Researcher: The target is YciH, a bacterial stress response inhibitor of translation initiation. Its site is a helical surface bordered by loops and a short stretch of strand.

Target sequence: MASRTVYSTAHGRICPRCGWPDANCQCSSNRPANEPLPSRIVAKLRMEKKGRGGKMVTVIDGLPRNDEFLKELAHELKRSCGTGGTVIGGGIELRGDLRDRLREVLAQKGFTVKG

Starting nanobody, numbered sequentially: QVQLQESGGGLVMTGGSLRLSCAVSGRTDDALYMAWFRQAPGKEREFVSGMRLLSDRTYSADSVKDRFTISRDKTKNTVYLQMNSLKPEDTAVYYCAATTRFLNGPLSDPERYGYWGQGTQVTVSS

Modeller: All structures and outcomes here are model predictions, so experiments might show something different. Each round makes substitutions in the parent, the best binder so far.

Researcher: With threonine in place of Ser55 in CDR2 and arginine in place of Gly105 in CDR3, does the binder gain or lose affinity?

Modeller: It loses predicted affinity. The originals only graze the target, Ser55 at Glu68 and Glu72, Gly105 at Gly19. The variant has no reliable placement, so contacts can't explain the loss.

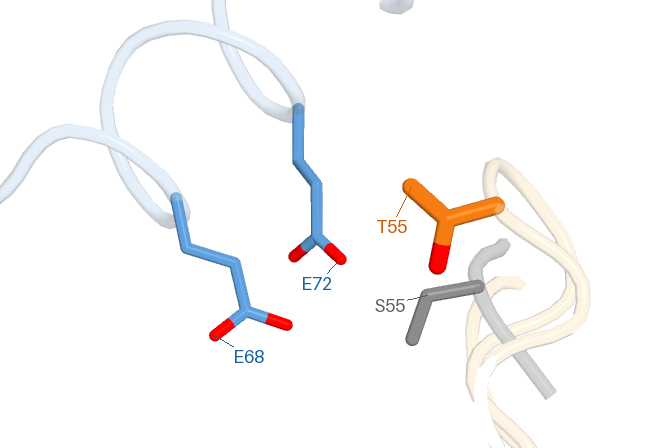
Threonine in place of Ser55 near target Glu68 and Glu72, with old side chains gray, new ones orange and target residues blue. Each close-up shows one of several predicted models, with close polar atoms joined by dashes; the description keeps to bonds found in a majority of the models.

Researcher: Is binding stronger or weaker with isoleucine in place of Leu54 in CDR2 and lysine in place of Arg101 in CDR3?

Modeller: Stronger, as predicted, making this the parent. Ile54 keeps the contact with target Glu72 and adds His75. Lys101 still lies against target Lys109 and adds a hydrogen bond to Gln108's backbone. Either could help.

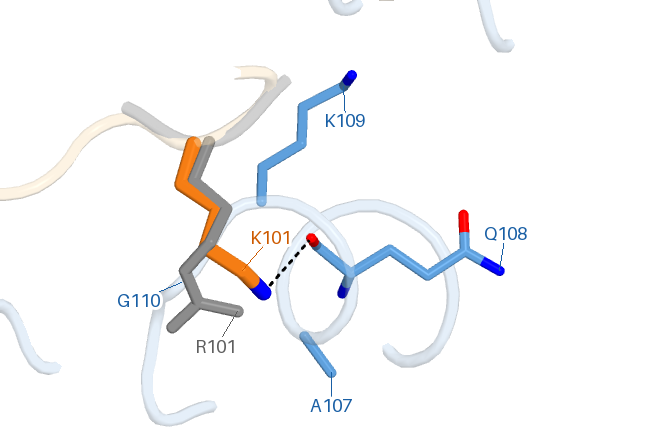
Lysine in place of Arg101, with target Gln108, Lys109 and Gly110.

Researcher: How do glutamate in place of Asp29 in CDR1 and alanine in place of Tyr113 in CDR3 change engagement?

Modeller: They greatly weaken predicted engagement. Glu29 preserves the contacts with target Arg79, while Ala113 drops a faint touch on target Trp20. The binder shifts, and its Tyr33 loses a hydrogen bond to target Glu72. Perhaps Tyr113 supports the loop's shape.

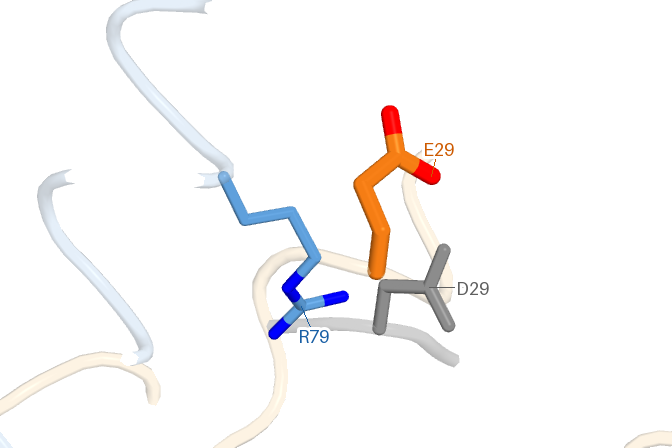
Glutamate in place of Asp29, with target Arg79.

Researcher: Does affinity rise or fall with phenylalanine in place of Tyr59 in CDR2 and tryptophan in place of Leu107 in CDR3?

Modeller: Predicted affinity falls sharply, with no dependable pose. Both originals rest against target Trp20, and Leu107 makes a backbone hydrogen bond with target Gly19. The lost hydroxyl or added bulk could be responsible.

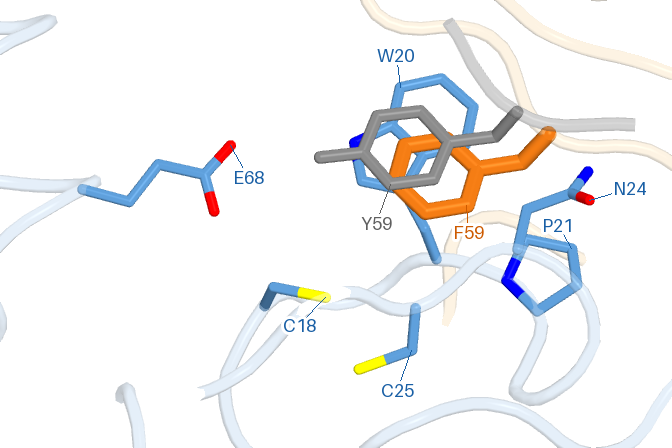
Phenylalanine in place of Tyr59, with target Trp20, Asn24 and neighbours.

Researcher: Stronger or weaker with threonine in place of Ser55 and, in CDR3, glycine in place of Asn104?

Modeller: Modelled binding is stronger, and both carry forward. Where serine only grazed, Thr55 hydrogen-bonds to target Glu68 and nestles against Lys71 and Glu72, plausibly helped by its extra methyl. Gly104, like asparagine, just brushes target Ser39. Threonine's earlier setback evidently depended on context.

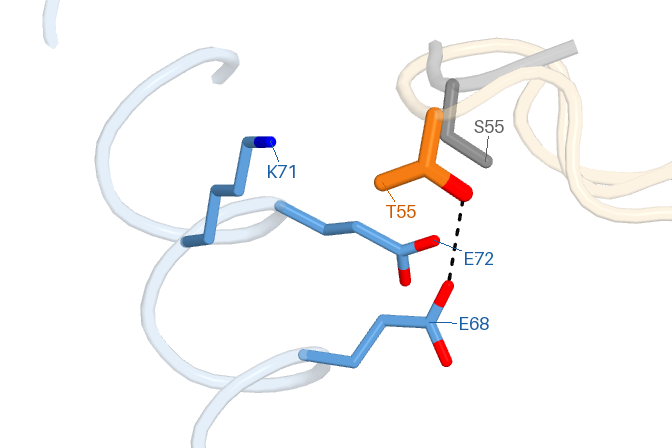
Threonine in place of Ser55, with target Glu68, Lys71 and Glu72.

Researcher: Within CDR3, what do leucine in place of Phe102, serine in place of Pro106 and glycine in place of Leu107 do to engagement?

Modeller: Computed engagement weakens greatly. Phe102 contacts target Phe69, Glu72, Leu73, Glu76, Lys109 and Phe111, and hydrogen-bonds backbone to backbone with Lys109. Leucine keeps only Phe69 and Leu73, suggesting it underfills this pocket. Ser106 adds a hydrogen bond to target Gly19's backbone, but Gly107 loses target Trp20.

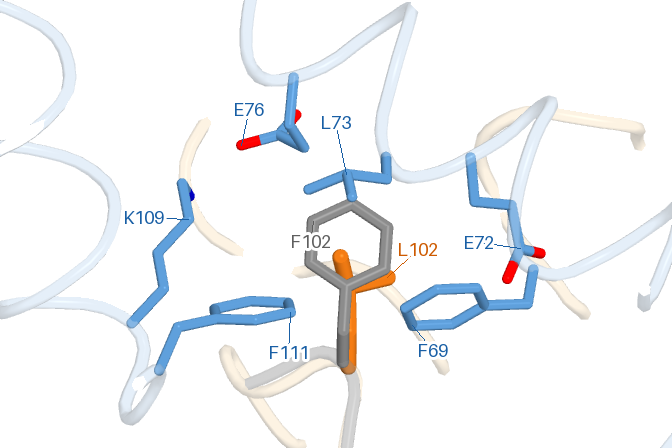
Leucine in place of Phe102, with target Phe69, Leu73, Phe111 and neighbours.

Researcher: Is affinity gained or lost with leucine in place of Ile54 and tryptophan in place of Thr55?

Modeller: Much predicted affinity is lost. Leu54 retains isoleucine's contacts. Trp55 still meets target Lys71 and Glu72 but lacks the hydrogen bond to Glu68, and binder Arg52 stops packing against that glutamate. The large ring may fit poorly here.

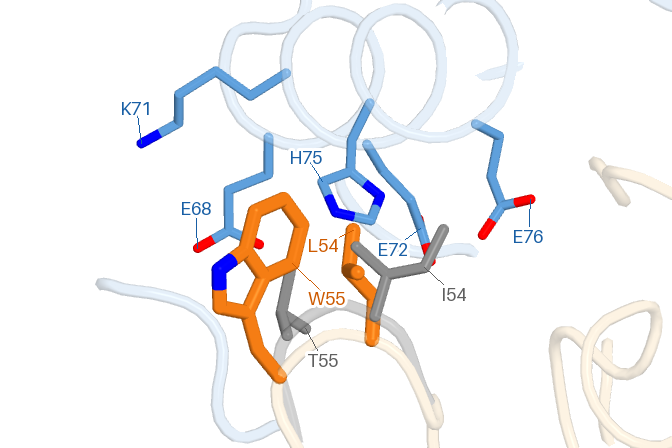
Leucine in place of Ile54 and tryptophan in place of Thr55, with target Glu68, Lys71, Glu72 and His75.

Researcher: Is binding stronger or weaker with asparagine in place of Tyr33 in CDR1 and glutamine in place of Lys101?

Modeller: Far weaker in the prediction. Asn33, probably too short, loses tyrosine's hydrogen bond to target Glu72. Gln101 lies against target Lys109 and Gly110 but gives up the bond to Gln108's backbone.

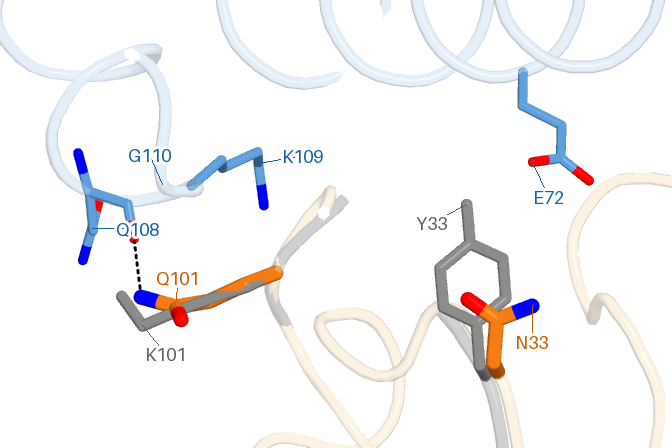
Asparagine in place of Tyr33 and glutamine in place of Lys101, with target Glu72, Gln108 and Lys109.

Researcher: How does engagement respond to tyrosine in place of Asp30 in CDR1 and tyrosine in place of Phe102?

Modeller: It is predicted to weaken greatly, with no trustworthy placement. Asp30 sits near the like-charged target Glu76 but forms a salt bridge with Arg79, which tyrosine cannot. Tyr102 would bring a hydroxyl to a partly hydrophobic pocket. Either may hurt.

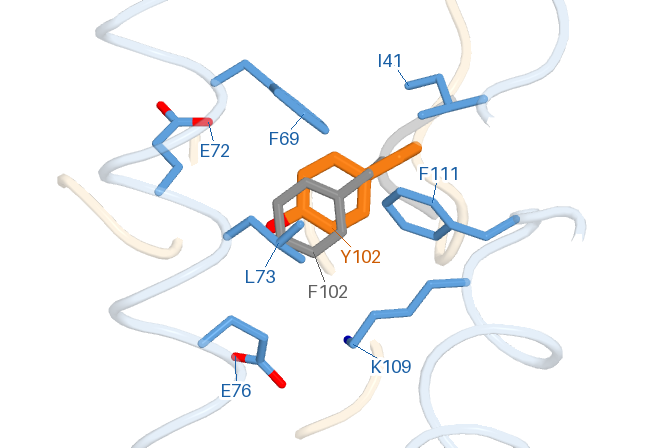
Tyrosine in place of Phe102, with target Phe69, Leu73, Phe111 and neighbours.

Researcher: Do we gain or lose affinity with serine in place of Arg57, tyrosine in place of Phe102 and threonine in place of Leu103?

Modeller: The predicted loss is large, and the pose uncertain. Serine cannot make CDR2 Arg57's salt bridge with target Glu68. In CDR3, Leu103 rests on target Arg40, Ile41 and Phe111, and Tyr102 again alters the pocket residue. Their effects can't be separated.

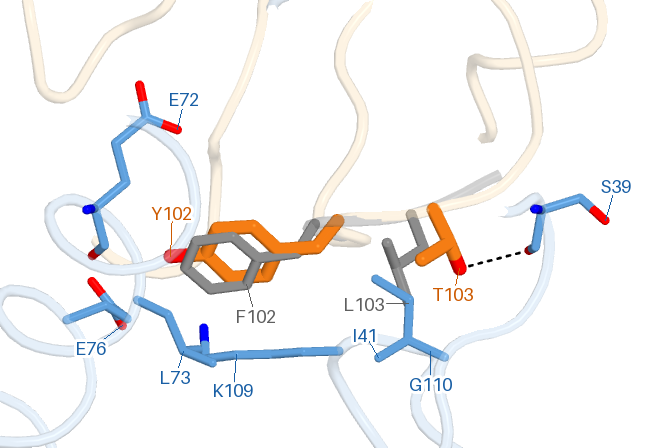
Tyrosine in place of Phe102 and threonine in place of Leu103, with target Ser39, Ile41, Leu73 and Lys109.

Researcher: Stronger or weaker with glycine in place of Asp29 and, in CDR2, proline in place of Gly50?

Modeller: Weaker, by the prediction. Gly29 trades packing against target Arg79 for a backbone hydrogen bond, and Pro50 loses a light touch on target Trp20. The binder moves, and its framework Phe47 leaves target Trp20 and Pro21. Proline may strain the backbone.

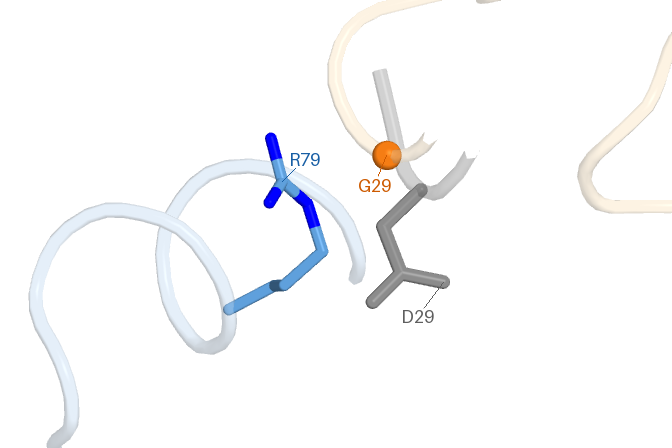
Glycine in place of Asp29, with target Arg79.

Researcher: What happens to engagement with asparagine in place of Gly50 and histidine in place of Ile54?

Modeller: Modelled engagement weakens greatly, leaving no credible pose. Position 50, beside target Trp20, may lack room for a side chain, or histidine may suit target Glu72 and His75 less well than isoleucine does.

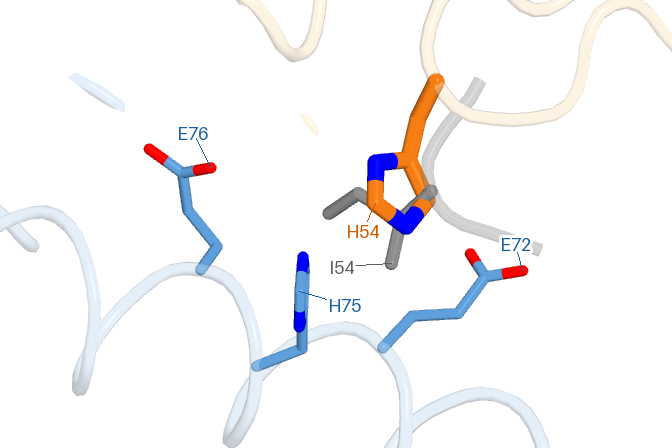
Histidine in place of Ile54, with target Glu72, His75 and Glu76.

Researcher: Does affinity rise or fall with tyrosine in place of Asp29 and tryptophan in place of Tyr113?

Modeller: Predicted affinity falls steeply. The originals touch target Arg79 and Trp20 respectively, but neither new ring finds a lasting contact. The binder shifts, again breaking its Tyr33 bond to target Glu72.

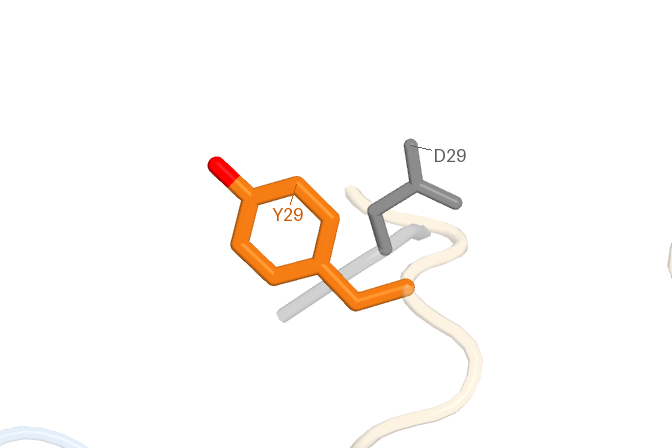
Tyrosine in place of Asp29, with the old binder laid onto the new pose and no target residue close enough to draw.

Researcher: Is binding stronger or weaker with isoleucine in place of Leu32 in CDR1, threonine in place of Leu103 and arginine in place of Gly105?

Modeller: Predicted binding is stronger, so this becomes the parent. Ile32 keeps the contact with target Glu76, which binder Ile54 now also reaches. Thr103 exchanges hydrophobic packing for a hydrogen bond to target Ser39's backbone, and Arg105 skims that serine. Binder Thr55 loses its bond to target Glu68. Credit can't be assigned, but Thr103 and Arg105 are evidently tolerated in this company.

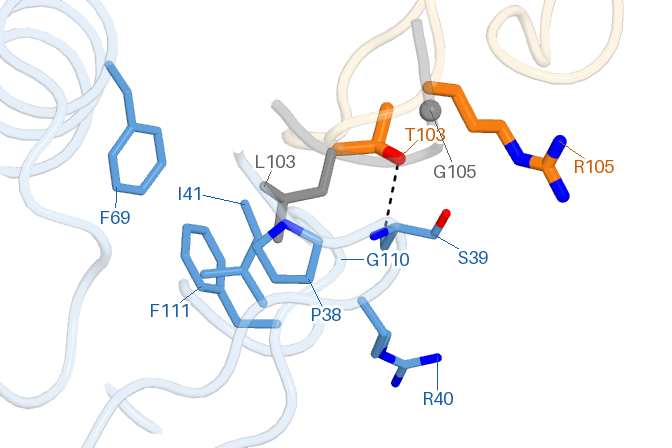
Threonine in place of Leu103 and arginine in place of Gly105, with target Ser39, Arg40, Ile41 and neighbours.

Researcher: How do valine in place of Asp29, histidine in place of Ile54 and histidine in place of Thr103 affect engagement?

Modeller: They greatly weaken computed engagement. Val29 touches target Arg79 without the backbone hydrogen bond, and His103 loses the bond to target Ser39. His54 gains one to target Glu76, but the pose moves and binder Ile32 leaves that glutamate.

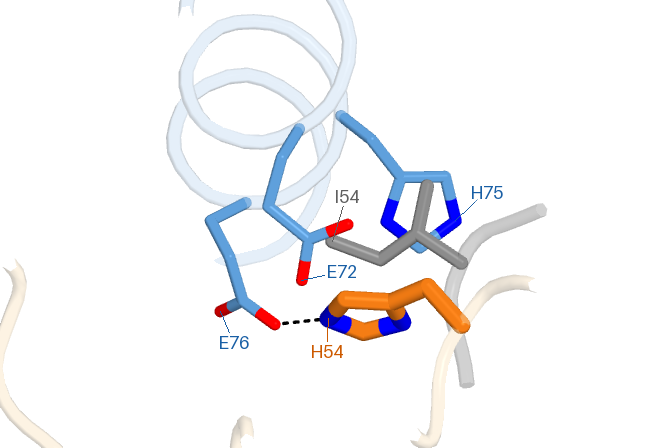
Histidine in place of Ile54, with target Glu72, His75 and Glu76.

Researcher: Is affinity gained or lost with serine in place of Asp29 and serine in place of Gly104?

Modeller: The prediction is a large loss, although Ser29 adds a hydrogen bond to target Arg79. In this parent, Gly104 bonds backbone to backbone with target Pro38. Ser104 meets target Leu37 instead, the binder shifts, and its Thr103 loses the bond to target Ser39. Glycine may permit a closer approach.

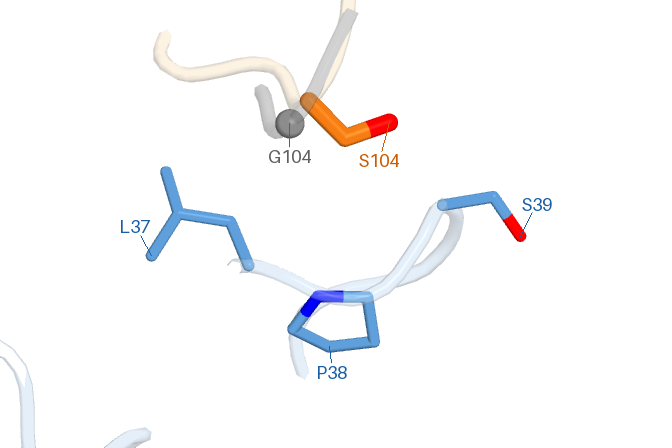
Serine in place of Gly104, with target Leu37, Pro38 and Ser39.

Researcher: Stronger or weaker with histidine in place of Arg52, lysine in place of Ile54 and tyrosine in place of Phe102?

Modeller: Far weaker as modelled, with no settled pose. Arg52 forms salt bridges with target Glu68 and Glu72, which the shorter, mostly neutral histidine is unlikely to match. Lys54 changes a helix contact too. Every Tyr102 variant lacks a reliable pose, though none isolates that substitution.

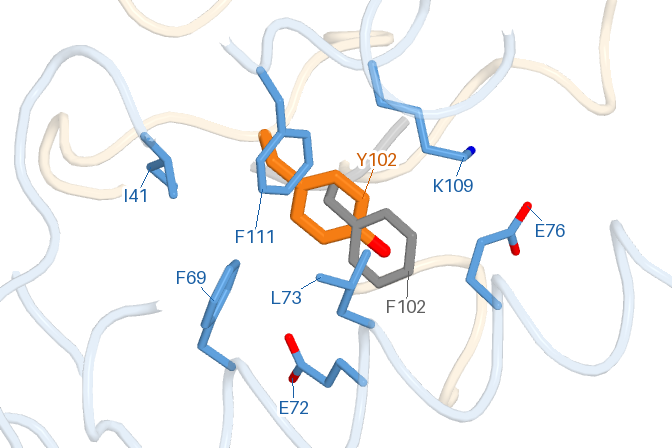
Tyrosine in place of Phe102, with target Phe69, Leu73, Phe111 and neighbours.

Researcher: How does engagement change with asparagine in place of Ile32, asparagine in place of Tyr33 and histidine in place of Thr55?

Modeller: Predicted engagement weakens greatly. Asn32 loses target Glu76, Asn33 loses the bond to target Glu72, and His55 merely brushes target Glu68 instead of lying against Lys71 and Glu72. The binder shifts, and its Arg52 salt bridge to target Glu68 breaks.

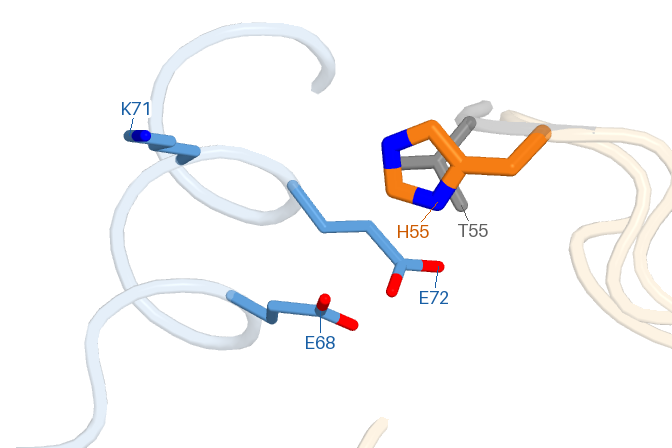
Histidine in place of Thr55, with target Glu68, Lys71 and Glu72.

Researcher: Which design is best overall?

Modeller: The one carrying Ile32, Ile54, Thr55, Lys101, Thr103, Gly104 and Arg105. Its interface is confidently modelled, and it is predicted to bind far better than the start.

Final sequence: QVQLQESGGGLVMTGGSLRLSCAVSGRTDDAIYMAWFRQAPGKEREFVSGMRLITDRTYSADSVKDRFTISRDKTKNTVYLQMNSLKPEDTAVYYCAATTKFTGRPLSDPERYGYWGQGTQVTVSS

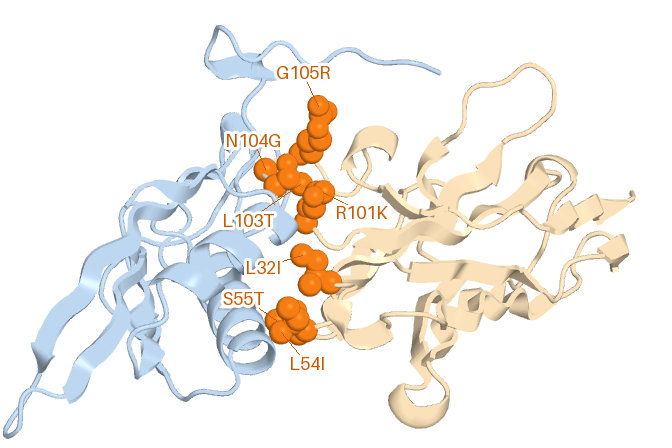
The final complex, target pale blue and binder pale orange, with side chains that differ from the start as orange spheres.

Researcher: What does this target want from a binder?

Modeller: The predictions favor phenylalanine at binder position 102, in the pocket around target Phe69, Leu73 and Phe111. They favor complementary polar groups along the helix: binder Arg52 and Arg57 for target Glu68, Arg52 and Tyr33 for target Glu72, and binder Asp30 for target Arg79. Compact, branched Ile32, Ile54 and Thr55 on the binder fit against that helix, while its Lys101, Thr103 and Gly104 hydrogen-bond to backbone in the target's loops.

Although substitutions always come in groups, the predictions argue against leucine or tyrosine at binder position 102, rings at 54 or 55, shortening Tyr33, removing the salt bridges, and replacing Asp29, Gly50, Leu107 or Tyr113. An added hydrogen bond offers little predicted benefit when the binder shifts away from its other contacts.